The target is butyrophilin-like protein 1 from oysters (Ostreidae), possibly a single domain of it: MTDDGTFAWIIIAAVSLWWKLDSNGAVYAEGITQKLVDSGSQEVLECFIKNNKSEAKLIRWVKYSGMFPILIFQQMQHYPEFIKDGYLGRVRLVNQSSLELSDIRSSDEGLYECSITHTDGGKEELTHVHLKVKGNS

The starting design is a 73-residue minibinder: MLKFTLEEVFEAADEVLFEAYEINGEFGGGNLSREEFREKFEEIRENNSDEKLFEYLAKKYRVQLAVKLLERQ

Here is the predicted structure of the unmutated complex.
């Protein structure tokens, strides 16, 4: 392997699939998609199924309140879907696993996590989306 | 793509680690005050390379760091 500054950067970048530290000491969160929206608007929080070799058994959306994940939406095979009370009438799945959120409120702002579990028991697929509502200081 | 300075990350980590200490009893638990814990974290920072400490935090507290950093924005 050719050893240069690129190799050192790659090693730092591989510390976490999510967190990256570059040679200048800057830290990046490459695994988080950011959505900037207006209050009252509608937005799709994208989450795509990448494993096409088995069926999705569980699609789960949580929002973090401080360190704690709070369940927003869950669809599990053969079970009624779950929707948290503050989201009733404002969320649905689109494109199989993406969350459409309507009538967006300032209180919806935060870090969302989509998890997809497959029937084959394979690695859980995770997607993170930060929703920021304009004017919310 | 979200970008932070390493100092911002360590300031957030101080909060995350104190919560892990106080709520989950990590690091042996005990009766350290917030200020006493901050002093201990600063000792850890002084005795470890920034890269090594970052690697630990990024692996163990991946999501918690993100939540804390985004809240500070």
């Amino acid at each position: 392997m050719t050893d240069d500054g690129t190799f050192a950067w790659i090693i730092i970048a591989a510390v976490s699939l999510w967190w990256k530290l570059d040679s200048n000491g800057a830290v990046y969160a490459e695994g988080i998609t950011q959505k900037l929206v207006d209050s009252g608007s509608q937005e799709v929080l994208e989450c795509f199924i990448k494993n096409n070799k088995s069926e999705a058994k569980l699609i789960r959306w949580v929002k973090y309140s401080g360190m704690f994940p709070i369940l927003i939406f869950q669809q599990m095979q053969h079970y009624p879907e779950f929707i948290k009370d503050g989201y009733l009438g404002r969320v649905r799945l689109v494109n199989q696993s993406s969350l459409e959120l309507s009538d967006i409120r300032s209180s919806d702002e935060g870090l969302y996590e989509c998890s997809i579990t497959h029937t084959d028991g394979g690695k859980e697929e995770l997607t993170h989306v930060h929703l920021k509502v304009k004017g919310n200081s | 793509m979200l970008k932070f300075t390493l100092e911002e990350v360590f300031e957030a980590a101080d909060e995350v680690l104190f919560e892990a200490y106080e709520i989950n009893g990590e690091f042996g638990g005990g009766n350290l005050s917030r200020e006493e814990f901050r002093e201990k974290f600063e000792e850890i920072r002084e005795n470890n390379s920034d890269e090594k400490l970052f690697e630990y935090l990024a692996k163990k507290y991946r999501v918690q760091l993100a939540v804390k950093l985004l809240e500070r924005q």

All the structures and binding effects that follow are computed, and none is measured.

We begin with A58->S, in the binder's third helix, where the alanine rests against target W19. This mutant is predicted to stabilize the complex, and it becomes our template, the best design so far and the base for further edits. Serine keeps the W19 contact. Nearby, binder R62 moves from target W18 to L17, hydrogen-bonding to its backbone. Serine is probably small enough to fit beside the tryptophan, though the gain may come from the rearrangement around it.

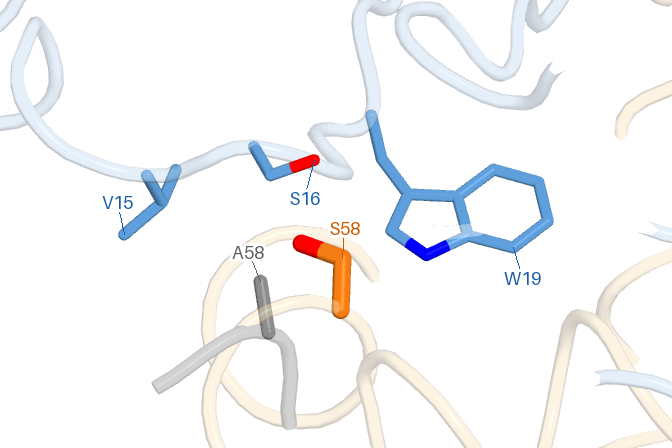
A58->S beside target V15, S16 and W19, with the old side chain in gray, the new one in orange and target residues in blue. Throughout, dashed lines are the polar contacts of just the one model drawn; the text goes by what most predictions agree on, which may be fewer bonds.

Next comes F54->Y/V67->A/L69->F. In helix 3, F54 lies across target W19, K20, L21 and V27, while in helix 4, V67 meets target Y64 and L111, and L69 meets W19. The mutant scores far below the template. No reliable bound arrangement emerges, so we have no new contacts to read. Enlarging two side chains around W19 while trimming another may spoil the fit, but we cannot assign the blame.

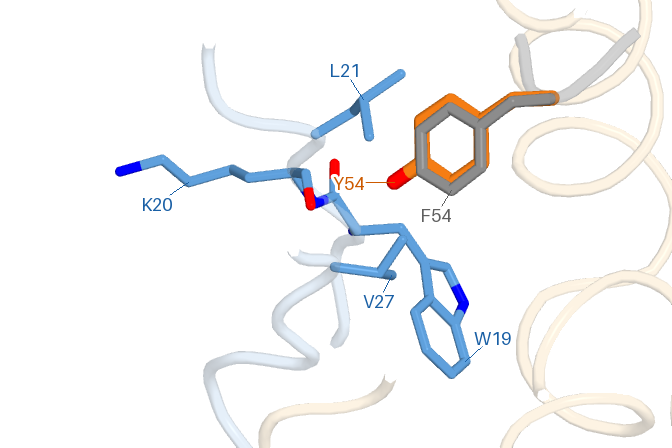
F54->Y overlaid on the template's pose, with target W19, K20, L21 and V27.

Now take F4->A/F54->N/L70->F. F4, in the binder's strand, touches target W19 and pairs its backbone with V27. F54 covers the same two residues, and L70, in helix 4, leans on target H130. The combination is predicted to be severely damaging. Again the binder's placement is too uncertain to interpret. Replacing both phenylalanines plausibly strips nonpolar cover from W19, although the edit at 70 could matter as well.

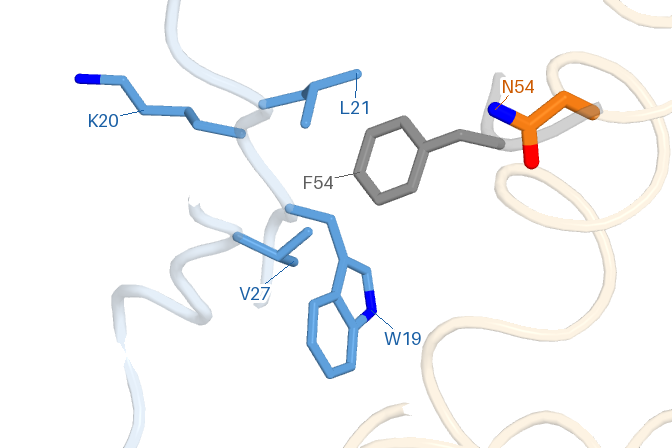
F54->N overlaid on the template's pose, with target W19, K20, L21 and V27.

In M1->S/R62->P, the terminal methionine touches target Y28 and E30. The arginine, early in helix 4, contacts target L17 and W19 and hydrogen-bonds to both. This pair outperforms the template in silico and is carried forward. S1 touches only E30, and P62 retains just its backbone hydrogen bond to W19, so lost contacts hardly explain the gain. Proline often suits the start of a helix and may steady this one, but the two edits are not tested apart.

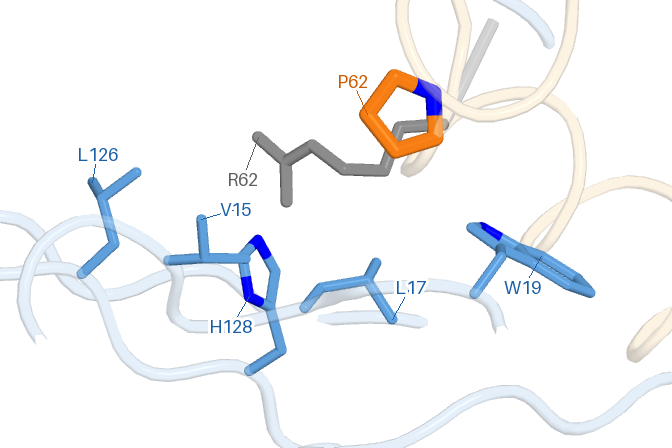
R62->P among target V15, L17, W19, L126 and H128.

Staying in helix 4, we try V63->I/L70->T. V63 sits against target L17, Y64 and H128, and L70 against H130. The mutant is predicted to destabilize the complex. Both new residues keep those partners, but binder V67 loses target L111 and binder I23 loses target F68. A bulkier residue at 63, or a shorter and more polar one at 70, may shift how the helix lies.

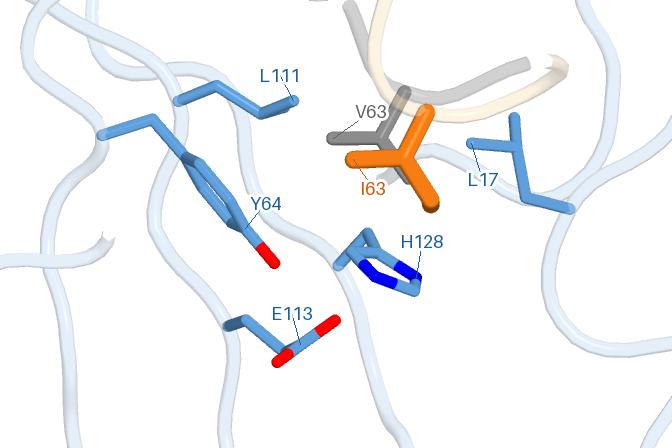
V63->I with target L17, Y64, L111, E113 and H128.

Consider E51->L/F54->Y, both in helix 3. E51 only grazes target L21, whereas F54 has its broad contact with W19, K20, L21 and V27. This one scores below the template. L51 still hardly reaches L21, and Y54 trades packing against K20 for a hydrogen bond to its backbone. That bond may not repay the cost of burying a hydroxyl in a largely nonpolar patch, though the leucine could share responsibility.

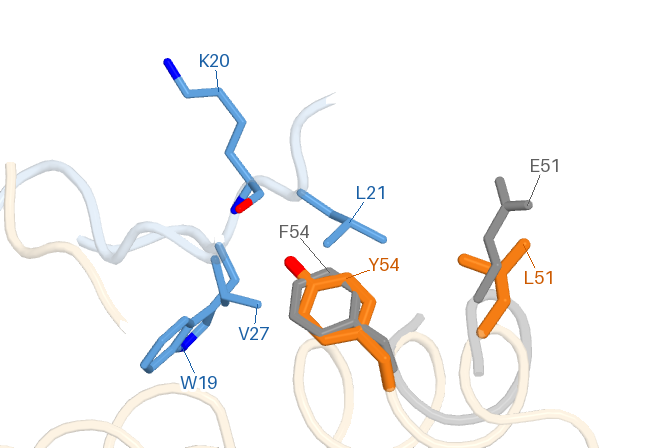
F54->Y and E51->L near target W19, K20, L21 and V27.

Here is L70->F alone, replacing the leucine that meets target H130. It underperforms badly in silico. The ring keeps H130 and also reaches target I32 and L111, while binder V63 slips from L17 to W18 and S1 loses E30. The larger side chain probably pushes helix 4 out of position, so touching more of the target need not mean fitting it better. This edit may also account for part of the earlier loss with F4->A/F54->N/L70->F.

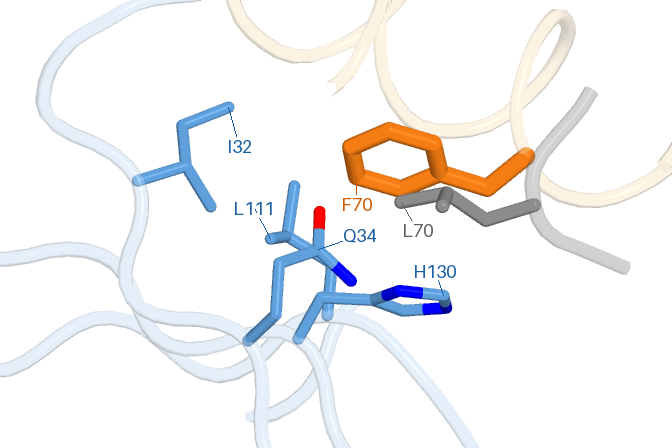
L70->F with target I32, Q34, L111 and H130.

With K68->H we change a helix 4 residue that has no lasting contact with the target. The edit is predicted to be tolerated, with essentially no change, and we keep the template. Histidine just brushes target G66, so this position seems to lie at the margin of the interface.

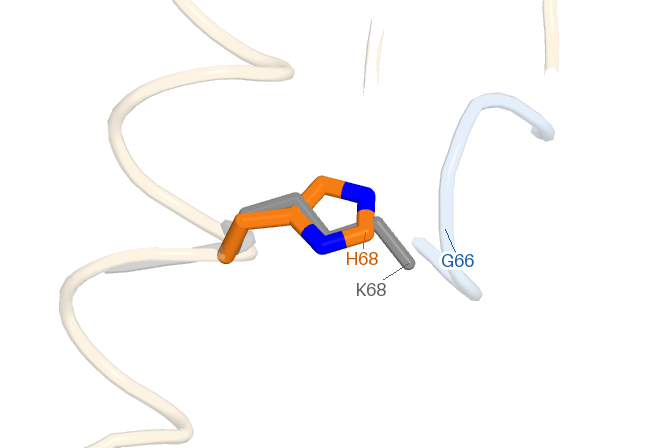
K68->H beside target G66.

Over in helix 1, A20->S replaces an alanine that only skims target M67. The mutant scores about level with the template, which stays in place. Serine sits more closely against M67, but a small contact with a flexible loop side chain is probably worth little.

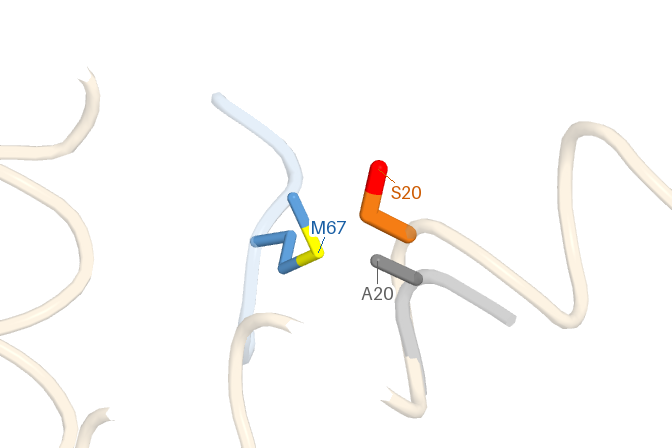
A20->S beside target M67.

Our next mutant is L2->N/V9->A/E19->K. L2 pairs its backbone with target A29, and in helix 1, V9 touches target V27 and E19 touches M67. Together the edits are predicted to destabilize the complex strongly. N2 keeps the pairing and adds hydrogen bonds to A29 and Q34, and K19 still meets M67. However, A9 scarcely reaches V27, and binder L6 loses it too. Uncovering V27 may cost more than the new bonds return.

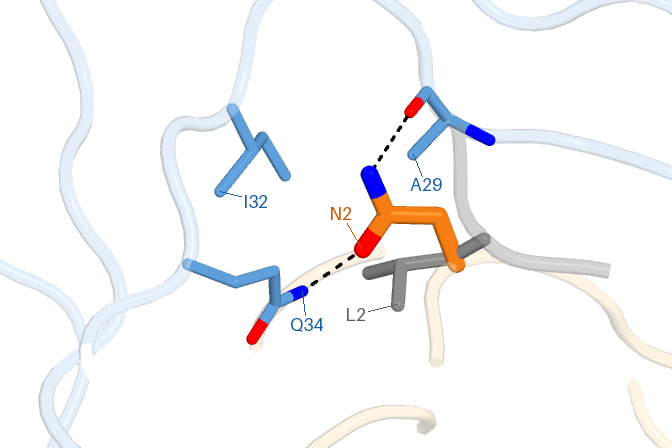
L2->N with target A29, I32 and Q34.

Turn to L6->R/V16->I/V63->Y. In helix 1, L6 covers target V27 and V16 meets M67, while V63 lies against L17, Y64 and H128. The mutant falls far below the template in silico. Neither R6 nor I16 holds on to the target. Y63 keeps Y64, gains W18 and hydrogen-bonds to E113, but leaves L17 and H128. Likely costs are the lost cover on V27 and a large ring in a space suited to valine, though we cannot separate them.

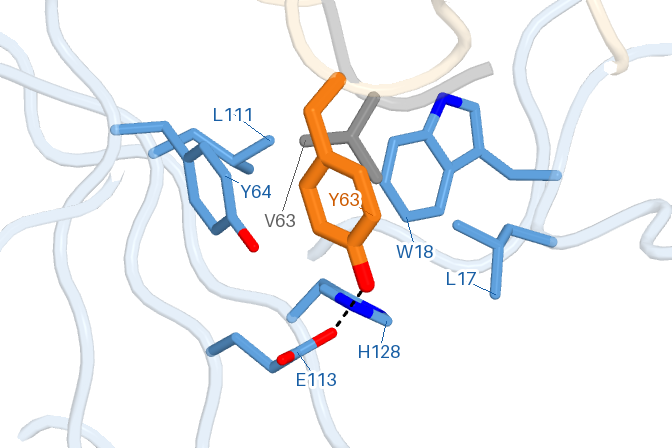
V63->Y among target L17, W18, Y64, L111, E113 and H128.

In L2->E/F4->L/L69->Y, the strand residues L2 and F4 pair with target A29 and V27, and both F4 and L69 touch target W19. These edits are predicted to be highly damaging. E2 loses the pairing, L4 keeps its backbone bond but no longer reaches W19, and Y69 stays on the tryptophan. The strand seems to lose both backbone and side-chain support, and repulsion between the new glutamate and target E30 might contribute.

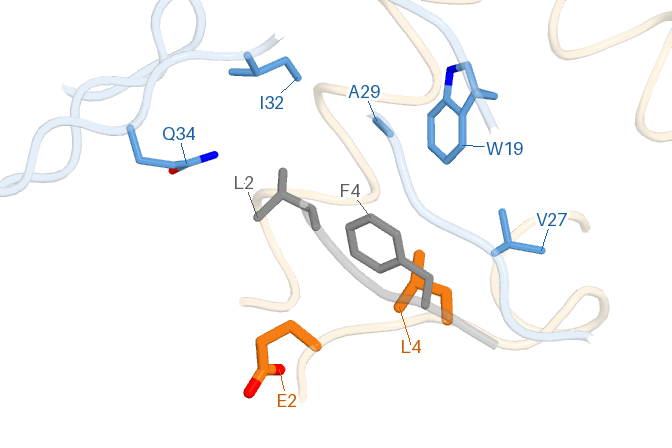
F4->L and L2->E with target W19, V27, A29, I32 and Q34.

Now we see L2->N by itself, at the position whose backbone pairs with target A29. It scores below the template. Asparagine preserves the pairing and adds a hydrogen bond to the A29 backbone, while binder S1 loses E30. Leucine may simply suit a strand beside nonpolar A29 and I32 better. The drop is smaller than with L2->N/V9->A/E19->K, which suggests that one or both of the other edits hurt there too.

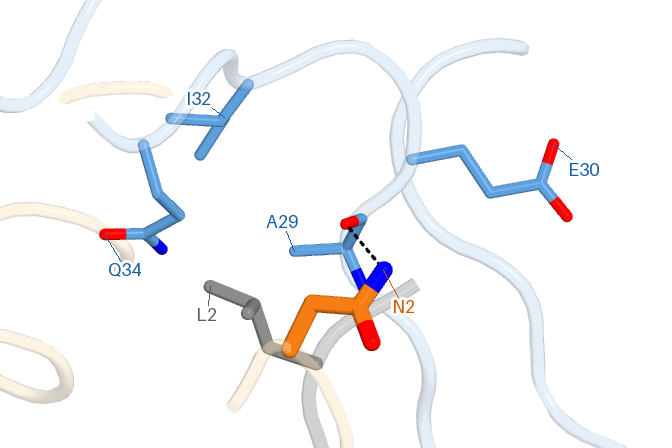
L2->N with target A29, E30, I32 and Q34.

Take L6->F/A20->R/F54->Y. L6 touches target V27, A20 is at the fringe of M67, and F54 spans W19, K20, L21 and V27. The model places this mutant far below the template. F6 adds L21, R20 lies against M67, and Y54 again hydrogen-bonds to the K20 backbone. The contacts alone do not explain the loss, though two rings may crowd each other over L21 and V27. Tyrosine at 54 has now appeared in three losing mutants, always alongside other edits.

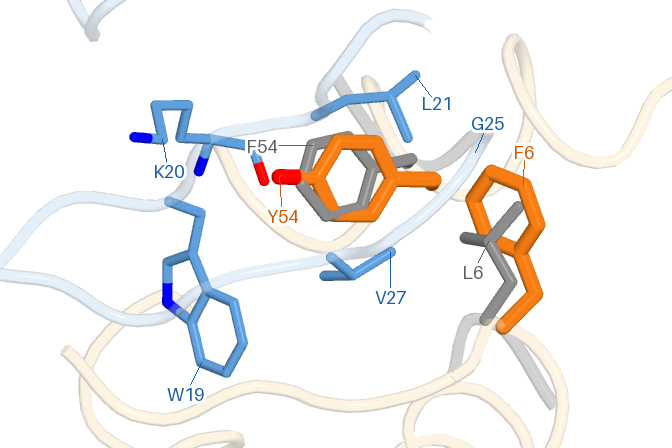
F54->Y and L6->F with target W19, K20, L21, G25 and V27.

Then comes V16->D/E19->Q/A66->I. V16 and E19 both meet target M67, and A66, in helix 4, lightly contacts L17, W19, I32 and L111. The mutant underperforms the template in silico. I66 fits against W19, A29 and I32, but D16 and Q19 both leave M67, and binder V63 loses L17. Aspartate is a poor partner for methionine, so losses there may hide any benefit from the isoleucine.

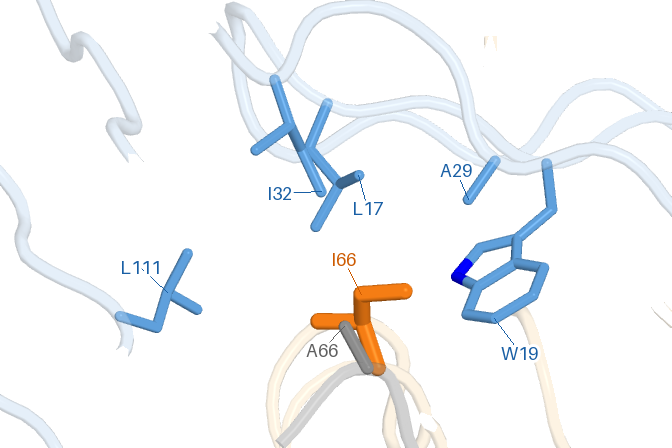
A66->I among target L17, W19, A29, I32 and L111.

In E22->K/F54->I/K59->E, neither E22 in helix 1 nor K59 in helix 3 has a steady target partner, while F54 covers W19, K20, L21 and V27. The combination is predicted to be advantageous and becomes the template. I54 keeps all the phenylalanine's partners, and K22 and E59 remain clear of the target. Binder S58 now hydrogen-bonds to the W19 backbone, P62 gains L17 and L2 gains Q34, while the S1 contact with E30 and the V63 contact with L17 disappear. A compact nonpolar residue may let helix 3 settle closer, but the charge reversals could also help.

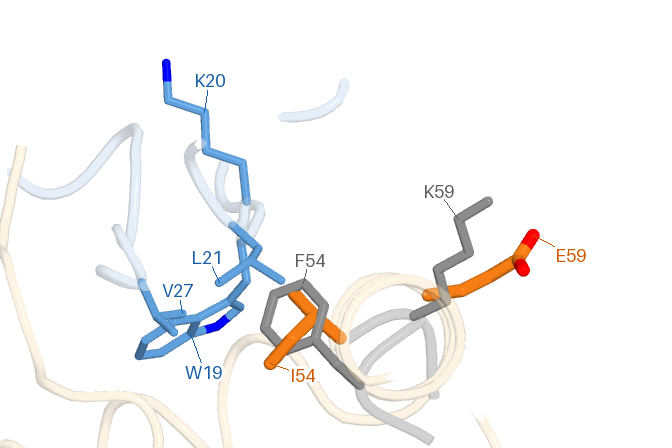
F54->I and K59->E with target W19, K20, L21 and V27.

The best design overall therefore carries M1->S/E22->K/F54->I/A58->S/K59->E/R62->P. It scores far above the starting design, and its interface is predicted with confidence.

Its sequence is: SLKFTLEEVFEAADEVLFEAYKINGEFGGGNLSREEFREKFEEIRENNSDEKLIEYLSEKYPVQLAVKLLERQ

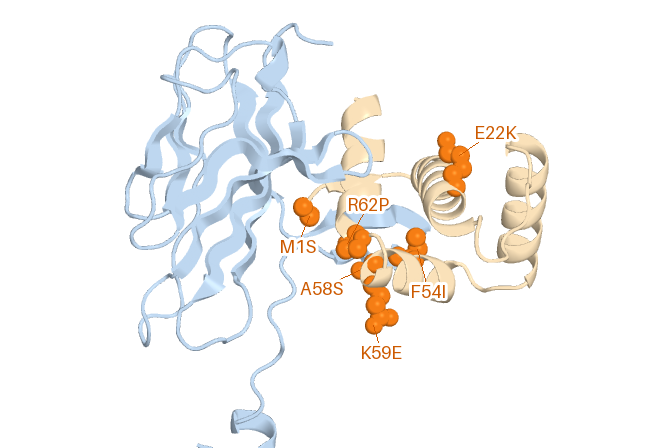
The final complex, with the target in pale blue, the binder in pale orange and the side chains changed from the start as orange spheres.

So what does this target want? The predictions favor close, mostly nonpolar cover over target W19 and V27. Binder F4, I54, L65 and L69 surround the tryptophan, with a small serine at 58 and a proline at 62 hydrogen-bonding to its backbone. L6, V9 and I54 cover V27. Position 54 does well with phenylalanine or isoleucine, and every mutant with tyrosine or asparagine there scores lower.

They also favor a binder strand that pairs with target V27 and A29, with leucine at 2 and phenylalanine at 4. Helix 4 does best with modest aliphatic side chains: V63 and V67 against target Y64, and L70 against H130. Binder V16, E19 and Q64 meet target M67 at the edge, where positions 20 and 68 accept the substitutions tried.

The clearest things to avoid, each tested alone, are phenylalanine at 70 and asparagine at 2. The combined edits also argue against uncovering W19 or V27 and against enlarging 63. Extra contacts and hydrogen bonds often turn up in mutants that score lower, so the predictions favor side chains that fit the space over those that merely reach more of the target.